The binder covered a largely helical surface of gas vesicle protein K, where a long band of leucine, isoleucine, valine and methionine side chains ran between charged borders. The starting design, a minibinder of 90 residues, laid two helices along this band.

Target sequence: MPLEIDADNLKHGLLGLVIALLEIIKDALKLQALARMDDGSLEENEIERLGRAMLDLDRAIEEMKLEQGVTESVKSVRDGLDRIVDDVVDRILNPRRWEEELD

Starting binder sequence: SRSALDELADAFRDMKRRFKKAFERVLDAWRDIARRRRRDDDDDDDDDDDDDAERDERIYRLIKRLQRLADDFFEDIFDELERLRRRRRR

The predicted pose of the binder on its target:
């Protein structure tokens, strides 16, 4: 008796992963744009155009998540990536200093 | 049920189109910043402002490289979906 491949599971897994990667790209571009806006080297019209373009990109990604119903899948991918980074940083930096300070 | 994978491929195609359209607006904004920096290069080119022009050009090239990576990523996805379609027909 064959089991059908569940299209919703395939959709949520693949679409969620793809949109999470696009969102990571967008976040990196946003950090670059904010850094350039903060260093005072851009003219007012450039700040407005870059800011609008970044908001449009962010909106496009949010609309994709809502239309495809994958907002929680994207969040789970992003949270999993954050936990991996946090675990590595903790293992590299910490436990001995914490104990030494308590003594 | 004829083509759940076809519907998924259509969703990815629409996502690619919409992402690229919005991404190009960011790229165009950055291109205009770099072009303005080149024109202002006529001034004294004092001390350390040269780094700003080179930084803007480097950022623009990074954004273009990210665009190509996203295109390649979508192509890989479409190739995998096609392989899955053929395997499921067995």
């Amino acid at each position: 008796m064959p089991l059908e491949i569940d299209a919703d599971n395939l959709k949520h897994g693949l679409l969620g992963l793809v949109i999470a990667l696009l969102e990571i790209i967008k976040d990196a571009l946003k950090l670059q744009a904010l850094a350039r806006m903060d260093d005072g080297s851009l003219e007012e019209n450039e700040i407005e155009r870059l800011g609008r373009a970044m908001l449009d990109l962010d909106r496009a990604i949010e609309e994709m998540k809502l239309e495809q119903g994958v907002t929680e899948s994207v969040k789970s991918v992003r949270d999993g990536l954050d936990r991996i980074v946090d675990d590595v940083v903790d293992r590299i930096l910490n436990p001995r200093r914490w104990e030494e300070e308590l003594d | 049920s004829r083509s759940a994978l076809d519907e998924l491929a259509d969703a990815f195609r629409d996502m690619k189109r919409r992402f690229k359209k919005a991404f190009e607006r960011v790229l165009d904004a950055w291109r205009d910043i770099a072009r303005r920096r080149r024109r202002d290069d006529d001034d004294d080119d004092d001390d350390d402002d040269d780094d700003d022009a080179e930084r803007d050009e480097r950022i623009y090239r990074l954004i273009k490289r990210l665009q190509r990576l996203a295109d390649d990523f979508f192509e890989d996805i479409f190739d995998e979906l096609e392989r899955l379609r053929r395997r499921r027909r067995r």

All structures and effects on binding described here were computed, and none was measured. Each variant was made from the current lead, the best design up to that point, and compared with it.

## Variant 1: F19Q/D32G/R36Q

In the binder's first helix, Phe19 rested against target Leu22 and Leu57, while Asp32 formed a salt bridge with target Arg49 and Arg36 paired with target Glu43 and Glu46. The interaction made by the F19Q/D32G/R36Q variant was predicted to lose much of its strength against the starting design. No reliable pose emerged, but the simultaneous removal of a hydrophobic anchor and complementary charges offered a plausible cause.

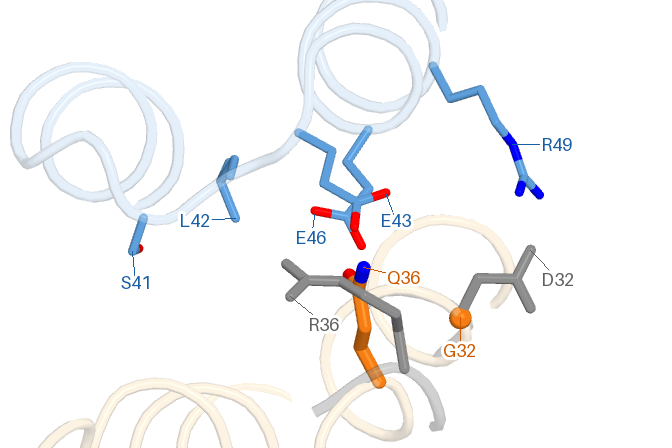
R36Q and D32G are overlaid on the earlier pose near target Glu43, Glu46 and Arg49, with old side chains gray, new ones orange and target residues blue. Throughout, dashed lines are the polar contacts of just the one model drawn; the text follows the consensus of the predictions, so the two can differ.

## Variant 2: M15S/I33N/R37S

Binder Met15 lay among target Leu15, Val18, Ile19 and Met64, Ile33 touched target Leu42 and Glu46, and Arg37 sat near the like charge of target Arg36. The M15S/I33N/R37S variant's predicted engagement with the target faded sharply. It could not be placed with confidence. Polar side chains at positions 15 and 33 were probably poor partners for the nonpolar surfaces opposite them.

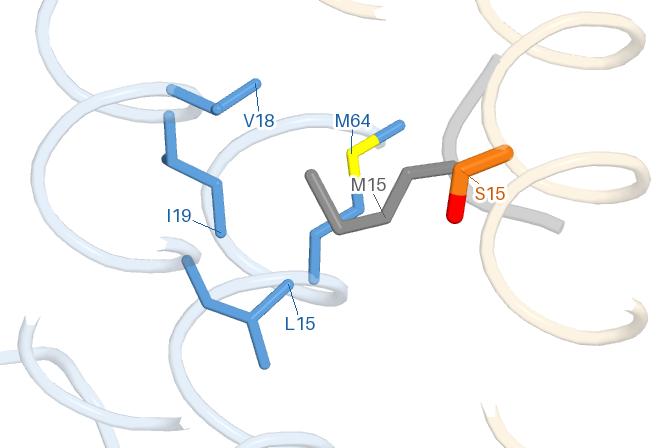
M15S is overlaid on the earlier pose beside target Leu15, Val18, Ile19 and Met64.

## Variant 3: L5V/F19Q

Binder Leu5 only grazed target Leu10, whereas Phe19 met target Leu22 and Leu57. What L5V/F19Q produced was weaker predicted binding, again without a dependable pose. The decline was smaller than in variant 1, which shared F19Q, suggesting that the mutations at positions 32 and 36 had added to that earlier loss.

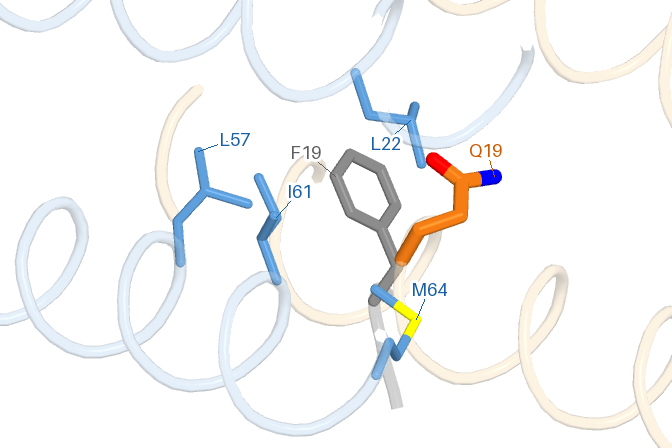
F19Q is shown with target Leu22, Leu57, Ile61 and Met64.

## Variant 4: R18P/R55D

Binder Arg18 formed salt bridges with target Glu63 and Glu67, and Arg55, in the second helix, paired with target Asp39 while lying against target Arg36. The modelled interaction of the R18P/R55D variant lost strength against the starting design. Its pose was uncertain. Proline could have both removed the ion pairing and distorted the first helix, while aspartate may have been repelled by target Asp39.

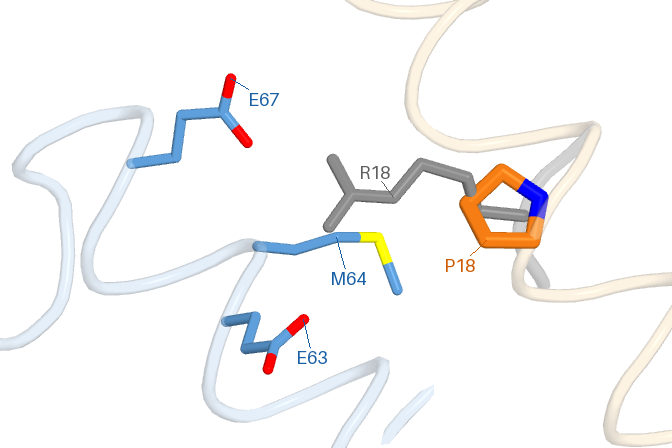
R18P is shown with target Glu63, Met64 and Glu67.

## Variant 5: F19D/F74M/R88H

Binder Phe19 and Phe74 shared target Leu22 and also reached target Leu57 and Val18, respectively; binder Arg88 had no lasting contact. The F19D/F74M/R88H variant's engagement was predicted to fade, and the starting design remained the current lead. With no trustworthy pose to inspect, the cost of burying a carboxylate among leucines was the likeliest explanation.

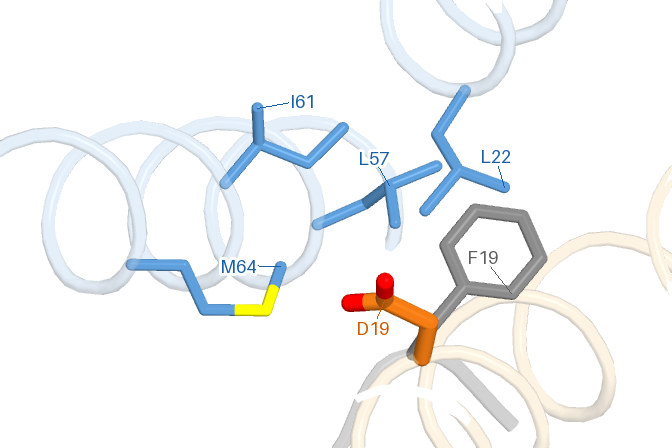
F19D is shown with target Leu22, Leu57, Ile61 and Met64.

## Variant 6: L62F/F73L

In the binder's second helix, Leu62 made no consistent contact, and Phe73 lay on target Val18 and Leu21. L62F/F73L produced tighter predicted binding and became the current lead.

The new Phe62 reached target Ile92, and Leu73 retained target Leu21. Binder Leu66 gained contact with target Ile25, while Phe74 lost target Val18. Redistributing aromatic bulk may have seated the helix better, although the two mutations' effects could not be separated.

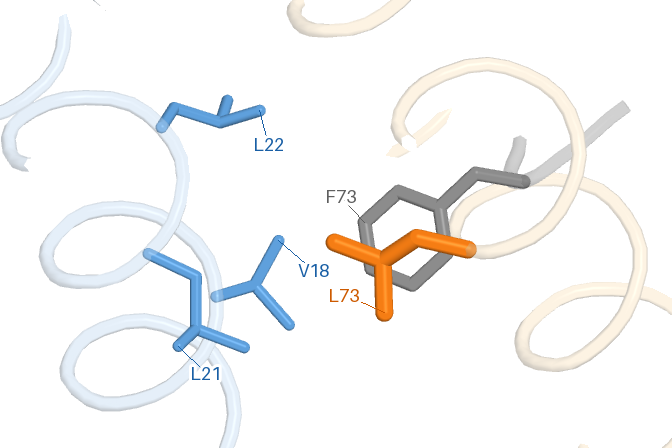
F73L is shown with target Val18, Leu21 and Leu22.

## Variant 7: R18A/F23W

Binder Arg18 paired with target Glu63 and Glu67 and leaned on target Met64, while Phe23 touched target Leu29. The computed interaction of the R18A/F23W variant lost strength against the current lead. Trp23 spread across target Ile25, Leu29 and Leu57, but Ala18 merely brushed target Ala60 and Met64. The larger ring apparently failed to repay the lost salt bridges, or was itself an awkward fit.

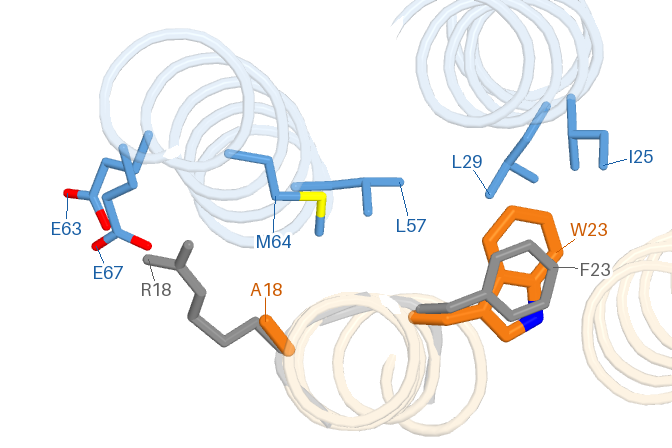
F23W and R18A are shown with target Ile25, Leu29, Leu57, Glu63 and Glu67.

## Variant 8: M15I/D52N

Binder Met15 contacted target Leu15, Ile19 and Met64, and Asp52 had no regular partner on the target. The M15I/D52N variant's predicted engagement intensified, and both mutations were carried forward.

Ile15 kept target Ile19 and Met64, and Asn52 made no stable contact, so the contacts did not explain the gain. Set beside the serine of variant 2, the result was consistent with a preference for a hydrophobic residue at position 15.

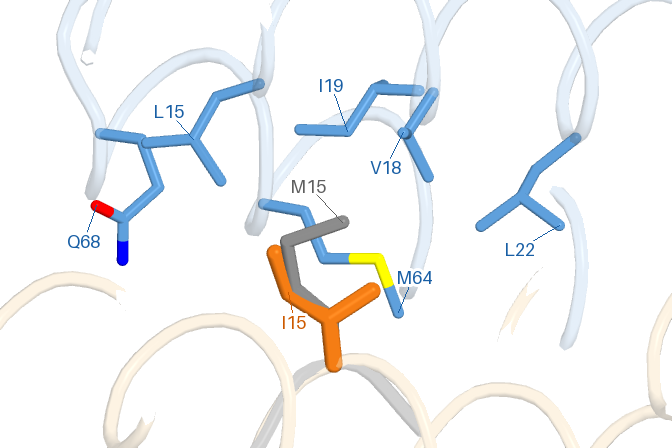
M15I is shown with target Leu15, Val18, Ile19 and Met64.

## Variant 9: V26M/L66Y/F74I

Binder Val26 sat against target Ala53 and Met54, Leu66 against target Ile25 and Leu29, and Phe74 against target Leu22. What V26M/L66Y/F74I produced was far weaker predicted binding.

Met26 kept the same partners, Tyr66 shifted to target Leu22 and Ile25, and Ile74 lost steady contact. Binder Leu73 and Ile77 also came away from target Leu21 and Val18. Added bulk at positions 26 and 66, together with a shorter side chain at 74, may have lifted this end of the second helix, outweighing contacts gained elsewhere.

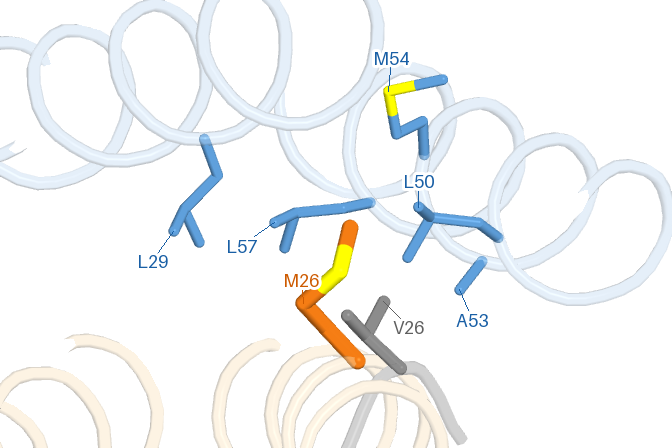
V26M is shown with target Leu29, Leu50, Ala53, Met54 and Leu57.

## Variant 10: A4L/I59V/D76F

Binder Ala4 and Ile59 made only glancing contact with target Ala7 and Gln32, respectively, and Asp76 made none that persisted. The interaction of the A4L/I59V/D76F variant was predicted to gain strength, making it the current lead.

Leu4 lay against target Ala7 and Lys11, Val59 settled on target Gln32, and binder Leu69 now met target Ile25. Phe76 found no steady partner. Closer packing on both helices probably contributed, though no mutation could be credited alone.

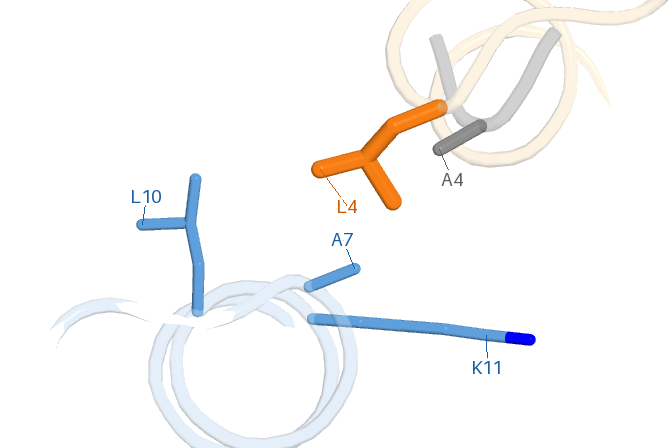
A4L is shown with target Ala7, Leu10 and Lys11.

## Variant 11: L4M/R36W/F74L

Binder Leu4 touched target Ala7 and Lys11, Arg36 bridged to target Glu43 and Glu46, and Phe74 rested on target Leu22. The L4M/R36W/F74L variant's modelled engagement remained about steady, and the current lead was kept.

Met4 preserved the leucine's contacts, whereas Trp36 and Leu74 only skimmed the target. Binder Arg37 took up a salt bridge with target Glu46, and Ala11 gained target Leu15, which may have offset the losses.

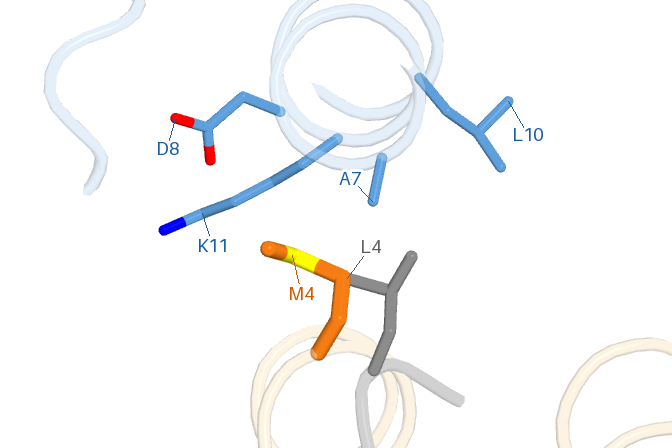
L4M is shown with target Ala7, Asp8, Leu10 and Lys11.

## Variant 12: E54R/R55K/I63A

In the current lead, Glu54 and Arg55 had no persistent contact with the target, and Ile63 lay on target Leu29. E54R/R55K/I63A yielded tighter computed binding, and all three mutations were retained.

Arg54 stayed free of the target, Lys55 lay against target Arg36 despite their like charges, and Ala63 still met target Leu29. Binder Phe23 gained target Ile25 and Leu57, and Val26 gained target Leu29. The smaller residue at 63 may have let the hydrophobic surfaces close together, though the other mutations could also have mattered.

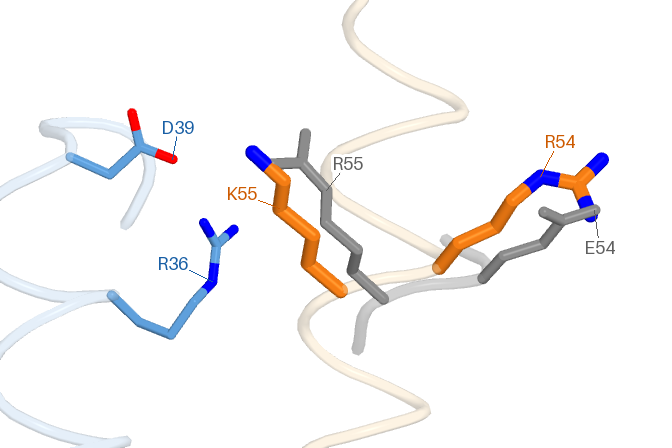
R55K and E54R are shown with target Arg36 and Asp39.

## Variant 13: A11K/F19S

Binder Ala11 lightly touched target Leu15 and Gln68, while Phe19 nestled among target Leu22, Leu57 and Ile61. The predicted interaction of the A11K/F19S variant lost a great deal of strength against the current lead.

Ser19 retained only target Leu22. Binder Lys11 added packing and a hydrogen bond to target Gln68, but brought its charge close to the target's own Lys11. Loss of the aromatic ring, perhaps compounded by repulsion, probably outweighed these additions.

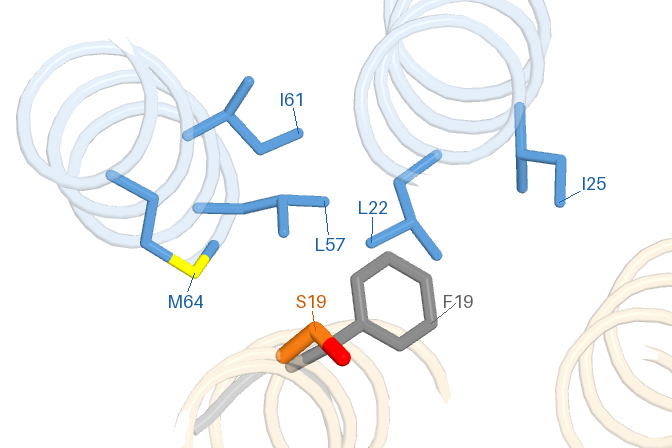
F19S is shown with target Leu22, Ile25, Leu57, Ile61 and Met64.

## Variant 14: L4Y/R25Q/R36P

Binder Leu4 contacted target Ala7, Arg25 paired with target Asp56, and Arg36 with target Glu43 and Glu46. The L4Y/R25Q/R36P variant's computed engagement faded.

Tyr4 reached target Ala7 and Lys11, but the salt bridges disappeared, and binder Arg37 lost its hydrogen bonding to target Ser41. Since variant 11 had tolerated replacement of Arg36, the difference plausibly lay in the loss of Arg25, distortion by proline, or the absence of a substitute salt bridge.

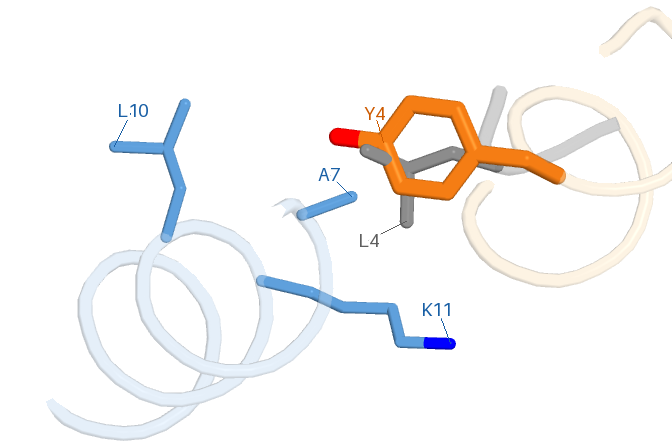
L4Y is shown with target Ala7, Leu10 and Lys11.

## Variant 15: F19G/A70V

Binder Phe19 lay among target Leu22, Leu57 and Ile61, and Ala70 scarcely reached target Leu22 and Ile25. What F19G/A70V produced was much weaker predicted binding.

Val70 made contact with target Leu22, but Gly19 only grazed target Leu57 and Met64, and binder Val26 lost target Leu29. Glycine probably left a cavity and made the helix less stable, which the nearby valine could not make up for.

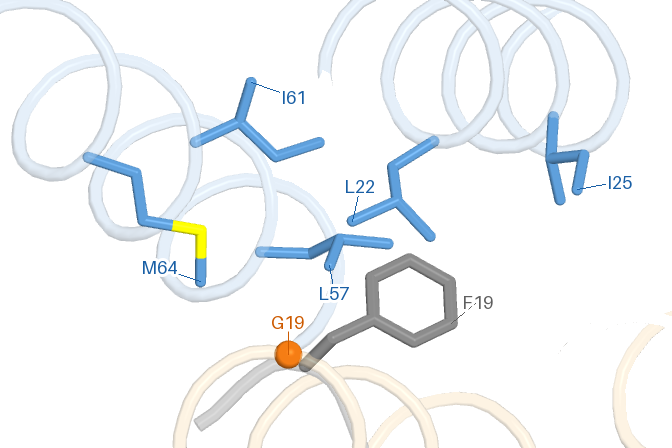
F19G is shown with target Leu22, Ile25, Leu57, Ile61 and Met64.

## Variant 16: E24Q/L73V

Binder Glu24 had no sustained contact, and Leu73 rested on target Leu21. The interaction of the E24Q/L73V variant was predicted to keep roughly the strength of the current lead, which was not replaced. Gln24 remained uninvolved and Val73 still met target Leu21, suggesting that a smaller aliphatic residue sufficed there.

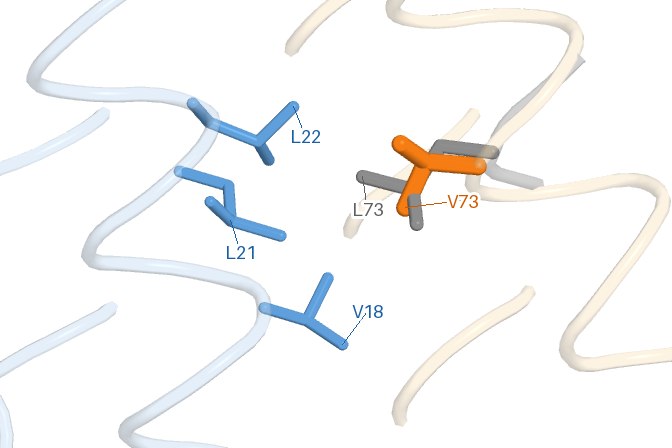
L73V is shown with target Val18, Leu21 and Leu22.

## The final design and the target's preferences

Variant 12 was the best design overall, with predicted binding far stronger than at the start. It carried A4L/M15I/D52N/E54R/R55K/I59V/L62F/I63A/F73L/D76F, accumulated through variants 6, 8, 10 and 12.

Final binder sequence: SRSLLDELADAFRDIKRRFKKAFERVLDAWRDIARRRRRDDDDDDDDDDDDNARKDERVYRFAKRLQRLADDLFEFIFDELERLRRRRRR

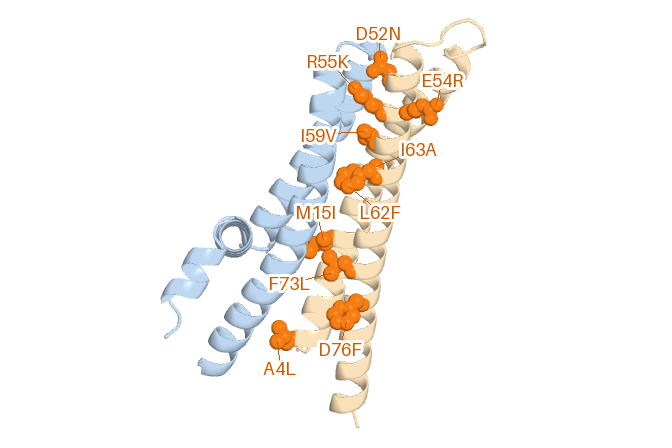
The whole final complex is shown with the target pale blue, the binder pale orange and side chains that differ from the start as orange spheres.

Because mutations always came in groups, preferences at single positions remained inferences. The predictions favored a continuous hydrophobic face on the binder's first helix, with Ile15, Phe19, Phe23 and Val26 at its center and Leu8, Phe12, Trp30 and Ile33 extending it. The evidence was strongest for a large nonpolar side chain at position 19, facing target Leu22, Leu57 and Ile61. Leucine or methionine suited position 4. On the second helix, the favored combination placed phenylalanine at 62, small residues at 59 and 63, leucine at 66, leucine or valine at 73, and phenylalanine or leucine at 74.

Along the borders, the favored designs kept complementary charges: binder Arg18 opposite target Glu63 and Glu67, Arg25 opposite target Asp56, Asp32 opposite target Arg49, and an arginine at 36 or 37 within reach of target Glu46. The predictions argued against polar or very small residues at 15 and 19, proline within the first helix, added bulk at 26 and 66 combined with isoleucine at 74, and giving up these salt bridges without a replacement.